The binder covers a mixed surface on UPF0102 protein ADN00_15205, from Chloroflexota: one face of a helix, a neighbouring strand and nearby loops, with greasy side chains lying among acidic ones. All structures here are modelled, so every effect on binding is a prediction rather than a measurement.

Target: MKRTKQQTGRIGEQLAADFLTRQGFEIAGRNVRTSSGEIDLLARRGDLLVFVEVKTRTSTRFGFPEEAITPKKMARMMACAEEYLQNHAECDQEWRLDVISILAENSRNDPQIEWFENVFS

Starting design: QSSSSSEEEAEAEAALERALKELEEFDEWSKENDIPMEEVLKKRAKLFKKLMRARRAFRRAKKKNAAQ

The 68-residue minibinder meets this surface with its second helix. Substitutions are always in the binder, and the residues they touch belong to the target. Each round starts from the running best.

## Round 1: Along the second helix

Problem: Met37 rests on target Pro71, Lys42 grazes Phe120 and Ser121, Ala45 touches Met78 and Phe120, and Met52 meets Leu85. What do p.Met37Glu, p.Lys42Arg, p.Ala45Tyr and p.Met52Ile do?

Solution: Predicted binding is much stronger, making this the running best. Tyr45 packs against target Met78, Trp95, Leu97 and Phe120 and hydrogen-bonds to Asn118. Arg42 bonds to the backbone from Val119 to Ser121, Ile52 adds Asp92 and Trp95, and Glu37 keeps Pro71. The ring probably fills space that alanine leaves empty, though the four substitutions share the credit.

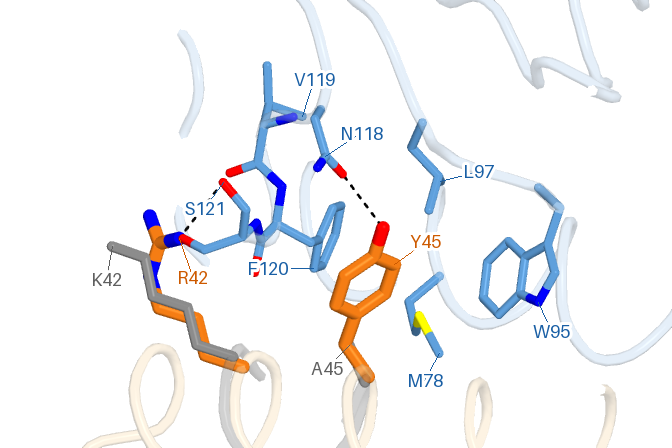
Binder p.Ala45Tyr and p.Lys42Arg (old side chains gray, new orange) beside target Met78, Trp95 and Phe120 (blue). These views use one predicted model apiece and draw its polar contacts as dashes; the text goes by what most predictions agree on, which may be fewer bonds.

## Round 2: Phe48 and two arginines

Problem: Glu37 touches target Pro71, and Phe48 lies against Met78, Glu82, Leu85, Gln86 and Trp95. Arg42 bonds to the backbone around Phe120, and Arg55 to that of Leu85 and Cys91. How do p.Glu37Ile, p.Arg42Ala, p.Phe48Met and p.Arg55Ser fare?

Solution: They come out far behind in the prediction, with no reliable pose. Losing a broad ring and two long hydrogen-bond donors is a plausible cause.

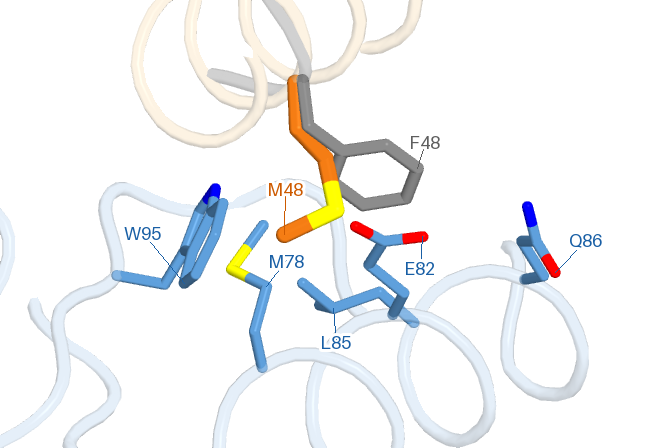
Binder p.Phe48Met, overlaid on the earlier pose, with target Met78, Leu85 and Trp95.

## Round 3: Methionine at 45

Problem: Glu9 and Lys21 make no lasting target contact, while Tyr45 sits in the Met78–Trp95 patch. What follows from p.Glu9Leu, p.Lys21Gln and p.Tyr45Met?

Solution: The predicted loss is large. Met45 reaches the same four hydrophobic residues but cannot bond to target Asn118, and Arg42 loses its bond to Val119. A flexible chain may fill this space less well than a ring.

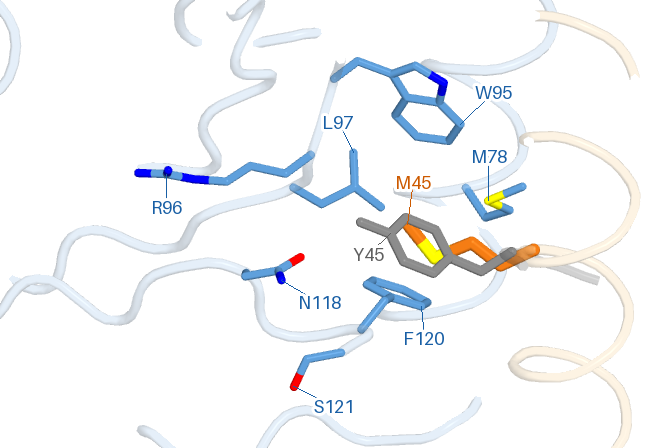
Binder p.Tyr45Met with target Met78, Trp95 and Asn118.

## Round 4: Moving a tyrosine

Problem: Leu41 touches target Met74 and Ala75, Tyr45 fills its patch, Arg55 holds backbone, and Arg56 pairs with Asp47. What about p.Leu41Tyr, p.Tyr45Met, p.Arg55Lys and p.Arg56Gln?

Solution: The set is expected to hurt badly, and its placement is uncertain. A ring at 41 apparently cannot make up for the ring and arginines removed.

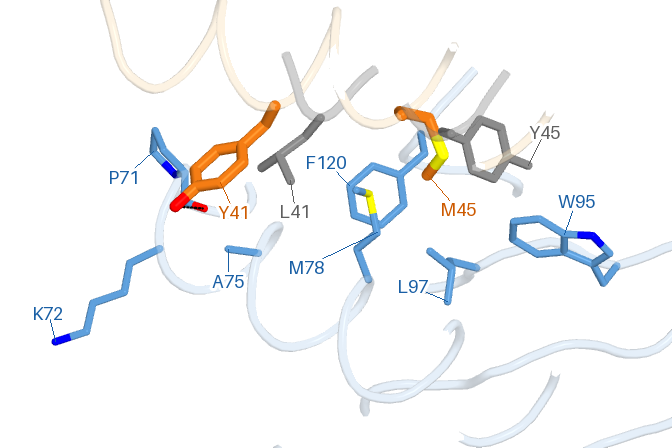
Binder p.Tyr45Met and p.Leu41Tyr with target Ala75, Met78 and Trp95.

## Round 5: Rearranging charges

Problem: Leu41 covers target Met74 and Ala75, Arg44 forms a salt bridge with Glu82, and Lys49 lies on Trp95, bonding to its backbone. Do p.Leu41Glu, p.Arg44Phe and p.Lys49Arg help?

Solution: Predicted binding is far weaker, and no convincing pose emerges. Putting an acid against hydrophobic residues while removing a salt bridge is probably costly.

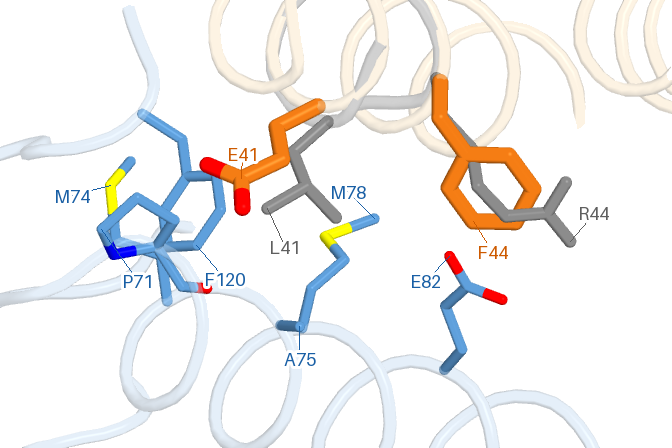
Binder p.Leu41Glu and p.Arg44Phe, overlaid on the earlier pose, with target Met74 and Glu82.

## Round 6: Two isoleucines

Problem: Glu37 meets target Pro71, Leu41 meets Met74 and Ala75, and Lys49 and Arg55 bond to backbone. Where do p.Glu37Lys, p.Leu41Ile, p.Lys49Ile and p.Arg55Gln lead?

Solution: They bring a heavy predicted loss, without a dependable pose. Isoleucine's side chain cannot hydrogen-bond and glutamine is shorter than arginine, so both backbone anchors may be gone.

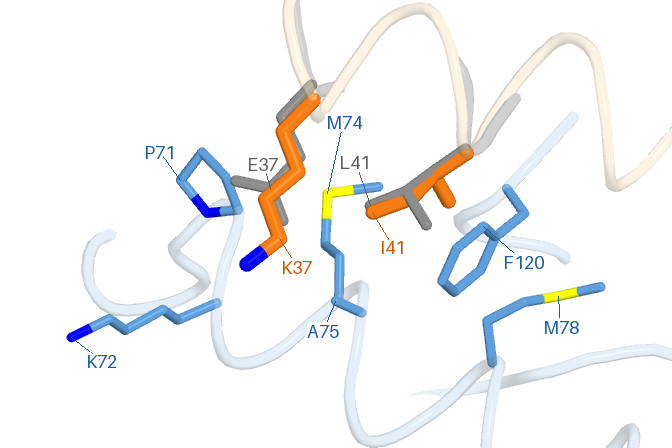
Binder p.Leu41Ile and p.Glu37Lys, overlaid on the earlier pose, with target Pro71 and Met74.

## Round 7: Histidine at 45

Problem: Leu23 and Leu51 have no steady target partner, Glu37 touches Pro71, and Tyr45 occupies its patch. What comes of p.Leu23Ile, p.Glu37Leu, p.Tyr45His and p.Leu51Phe?

Solution: The prediction is about level, so the running best stays. Leu37 keeps target Pro71, and Phe51 brushes Gln86. His45 retains Met78, Trp95 and Phe120 but not Leu97 or Asn118, suggesting that a flat ring matters more than the Asn118 bond.

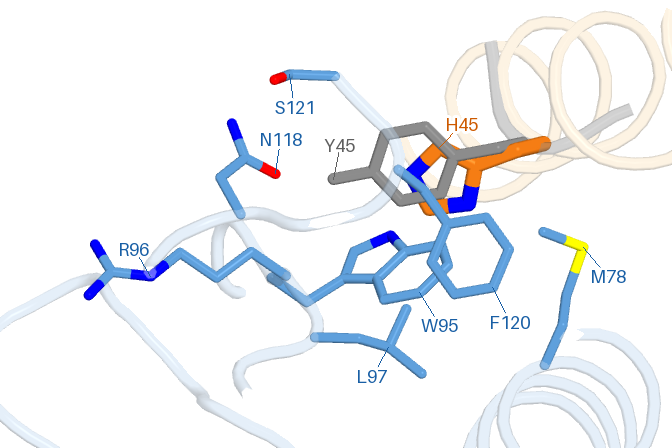
Binder p.Tyr45His with target Met78, Trp95 and Phe120.

## Round 8: Away from the interface

Problem: Ser3, Glu39 and Leu51 make no steady contact with the target. Do p.Ser3Leu, p.Glu39Val and p.Leu51Phe matter?

Solution: The variant comes out ahead in the prediction and becomes the running best. None of the new residues holds the target. Elsewhere, Arg56 gains a salt bridge to target Glu94 and Arg59 bonds to the Ala89 backbone, while Ile52 loses Asp92. Any effect is presumably indirect, and the contacts do not reveal which substitution is responsible.

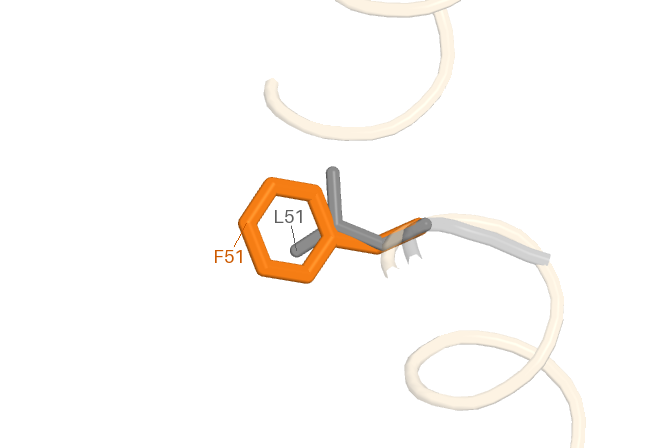
Binder p.Leu51Phe, with no target residue close enough to draw.

## Round 9: Toward the ends

Problem: Ser6, Lys21 and Asn65 also lack steady target contacts. What do p.Ser6Glu, p.Lys21Gln and p.Asn65Leu change?

Solution: Predicted binding is essentially unchanged, and they are not kept. All three stay off the target, though Arg59 now also touches its Glu90.

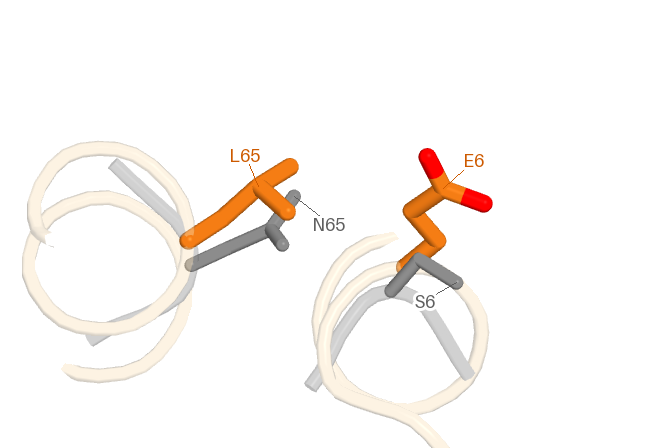
Binder p.Ser6Glu and p.Asn65Leu, with no target residue close enough to draw.

## Round 10: Around 41 and 45

Problem: Leu41 now touches target Met74, Ala75 and Phe120, Lys43 has no steady partner, and Tyr45 fills its patch. How do p.Leu41Ile, p.Lys43Gln and p.Tyr45Met fare?

Solution: Predicted binding is much weaker. Ile41 misses target Phe120, while Met45 repeats the round 3 pattern, with the bonds to Asn118 and Val119 gone. That makes the missing ring the leading suspect.

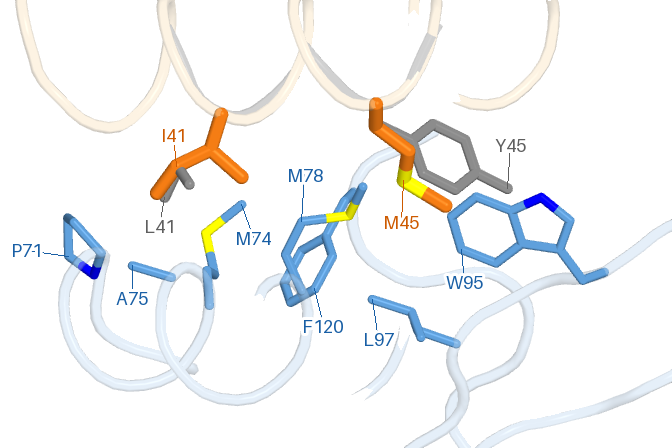
Binder p.Tyr45Met and p.Leu41Ile with target Met74, Met78 and Phe120.

## Round 11: Shuffling arginines

Problem: Arg44 and Arg53 pair with target Glu82 and Glu94, Tyr45 sits among hydrophobic residues, and Arg55 holds backbone. What happens with p.Arg44Asn, p.Tyr45Arg, p.Arg53Leu and p.Arg55Gln?

Solution: The design falls far behind in the prediction, with no trustworthy pose. It gives up two salt bridges and brings charge to a greasy patch, both likely penalties.

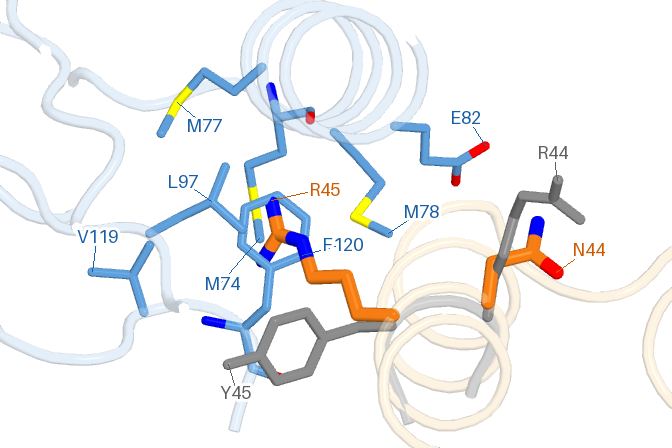
Binder p.Tyr45Arg and p.Arg44Asn, overlaid on the earlier pose, with target Met78 and Glu82.

## Round 12: Rings and charges

Problem: Tyr45 and Phe48 share target Met78 and Trp95, while Arg55 and Arg59 bond to backbone around Ala89. What is the effect of p.Tyr45Asn, p.Phe48Lys, p.Arg55Tyr and p.Arg59Ile?

Solution: A large predicted loss follows, and the pose is unresolved. The swaps probably mismatch both regions, putting polar groups on hydrophobic surface and greasy bulk beside backbone oxygens.

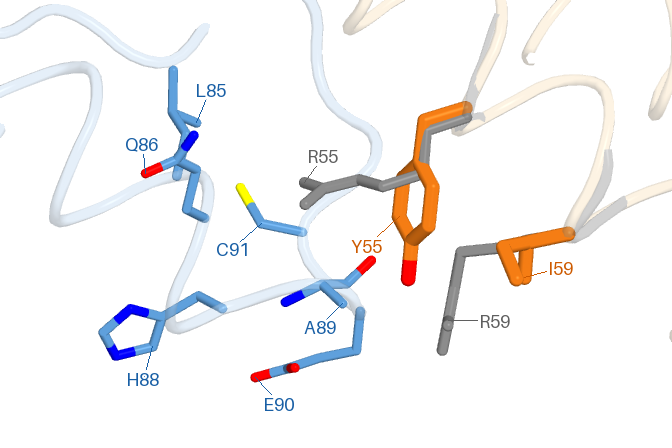
Binder p.Arg55Tyr and p.Arg59Ile, overlaid on the earlier pose, with target Leu85, Ala89 and Cys91.

## Round 13: Three aliphatic side chains

Problem: Tyr45 and Lys49 both contact target Trp95, and Arg59 bonds to the Ala89 backbone. Do p.Tyr45Met, p.Lys49Ile and p.Arg59Leu suit these sites?

Solution: They are expected to hurt severely, and no firm placement emerges. Three hydrogen-bonding side chains disappear along with the ring, and greasiness seems a poor replacement.

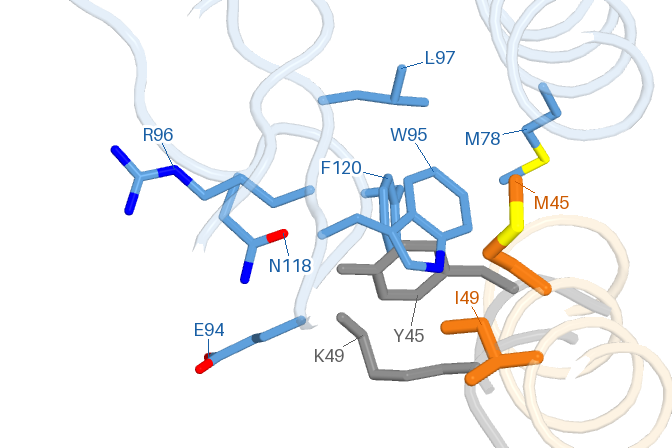
Binder p.Tyr45Met and p.Lys49Ile with target Met78, Trp95 and Asn118.

## Round 14: Lysines and a glutamate

Problem: Arg42 and Arg55 bond to target backbone, Ile52 touches Leu85 and Trp95, and Arg56 engages Asp47, Asp92 and Glu94. What about p.Arg42Lys, p.Ile52Met, p.Arg55Lys and p.Arg56Glu?

Solution: Predicted binding drops sharply. Both lysines merely skim the target, Met52 loses Trp95, and Glu56 sits near the like-charged Asp92. Repulsion probably contributes, and lysine seems unable to copy arginine's forked hydrogen bonding.

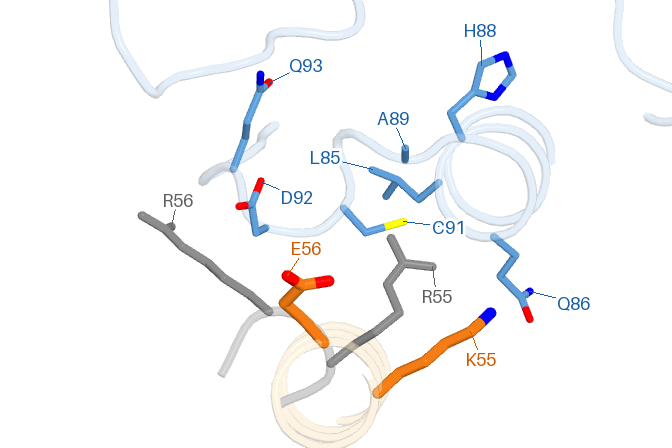
Binder p.Arg56Glu and p.Arg55Lys with target Leu85, Cys91 and Asp92.

## Round 15: Moving a phenylalanine

Problem: Leu41 covers target Met74, Ala75 and Phe120, Phe48 spans Met78 to Trp95, Arg56 pairs with acids, and Arg59 holds Ala89. How do p.Leu41Phe, p.Phe48Leu, p.Arg56Val and p.Arg59Leu perform?

Solution: They come out far behind in the prediction. Phe41 adds target Pro71, but Leu48 keeps only Glu82 and Trp95, Val56 has no salt bridges, and Leu59 has no backbone bond. Those losses likely outweigh the added packing.

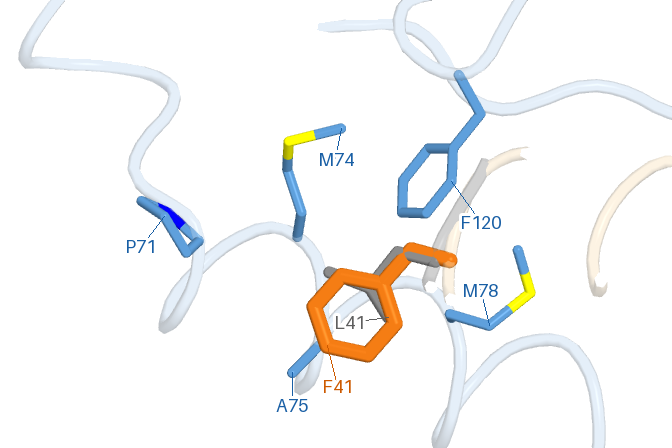
Binder p.Leu41Phe with target Pro71, Met74 and Phe120.

## Round 16: Isoleucine at 41

Problem: Glu24 and Val39 stay off the target, while Leu41 touches Met74, Ala75 and Phe120. What do p.Glu24Lys, p.Val39Glu and p.Leu41Ile bring?

Solution: The prediction barely moves, and the running best stands. Ile41 keeps all three partners. Its tolerance here points further toward Met45 in round 10, and Val39 looks dispensable.

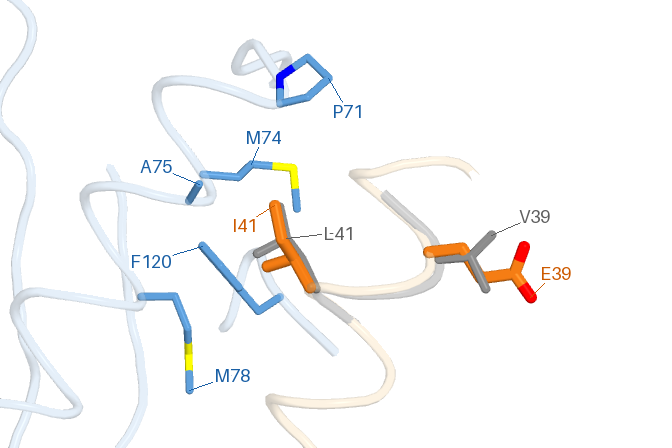
Binder p.Leu41Ile and p.Val39Glu with target Met74, Ala75 and Phe120.

## Round 17: The arginine cluster

Problem: Glu37 touches target Pro71, Arg55 holds backbone, Arg56 pairs with acids, and Arg60 grazes Asp92. Where do p.Glu37Lys, p.Arg55Gln, p.Arg56Ile and p.Arg60Trp lead?

Solution: The predicted loss is steep, with no credible pose. Stripping three positive charges from beside an acidic loop is a likely reason.

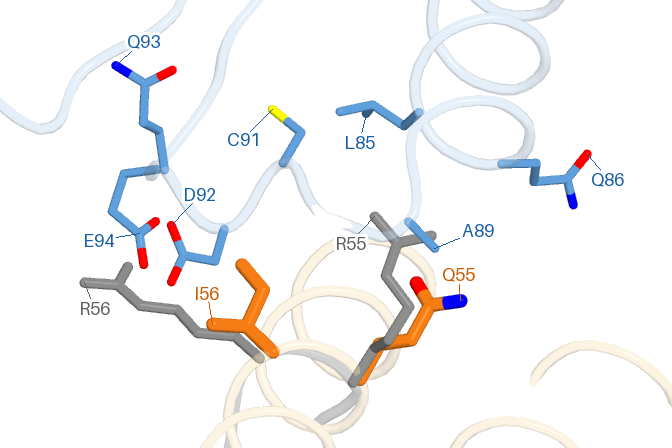
Binder p.Arg55Gln and p.Arg56Ile, overlaid on the earlier pose, with target Asp92 and Glu94.

## Round 18: Both ends of the interface

Problem: Glu37 and Leu41 cover target Pro71, Met74 and Ala75, while Arg55 bonds to Leu85 and Cys91. What follows from p.Glu37Gly, p.Leu41Asn and p.Arg55Glu?

Solution: Predicted binding is far weaker, and the pose is uncertain. Glycine and asparagine offer little hydrophobic packing, and glutamate cannot donate to backbone oxygens, so both ends probably loosen.

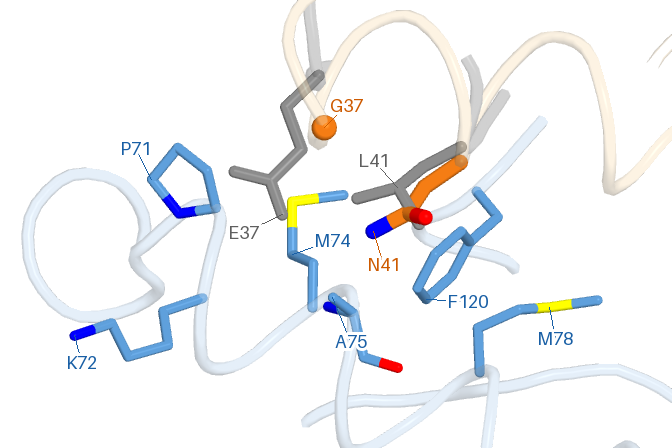
Binder p.Leu41Asn and p.Glu37Gly, overlaid on the earlier pose, with target Pro71 and Met74.

## What the predictions favor

The best design comes from round 8 and also carries the round 1 substitutions. It comes out far ahead of the start in the prediction, with a confidently modelled interface.

Final design: QSLSSSEEEAEAEAALERALKELEEFDEWSKENDIPEEVVLRKRYKLFKKFIRARRAFRRAKKKNAAQ

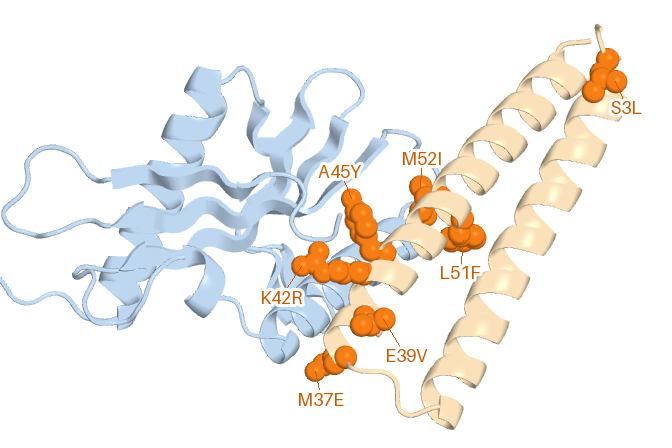
The final complex, with the target pale blue, the binder pale orange and side chains changed from the start as orange spheres.

Because substitutions come in groups, single-position lessons are inferences. The predictions favor rings at binder positions 45 (tyrosine, or perhaps histidine) and 48 (phenylalanine), over target Met78 and Trp95. They favor leucine or isoleucine at 41 and isoleucine at 52 alongside, while 37 accepts glutamate or leucine.

Around that core, they favor long basic side chains. Binder Arg42, Lys49, Arg55 and Arg59 bond to target backbone, and Arg44, Arg53 and Arg56 pair with its acids. Every variant replacing Arg55 or Arg56 shows a large predicted loss. The things to avoid are methionine at 45, charge in the hydrophobic core, lysine in place of the backbone-binding arginines, and acidic or greasy replacements for the arginines facing the target's Asp92 loop.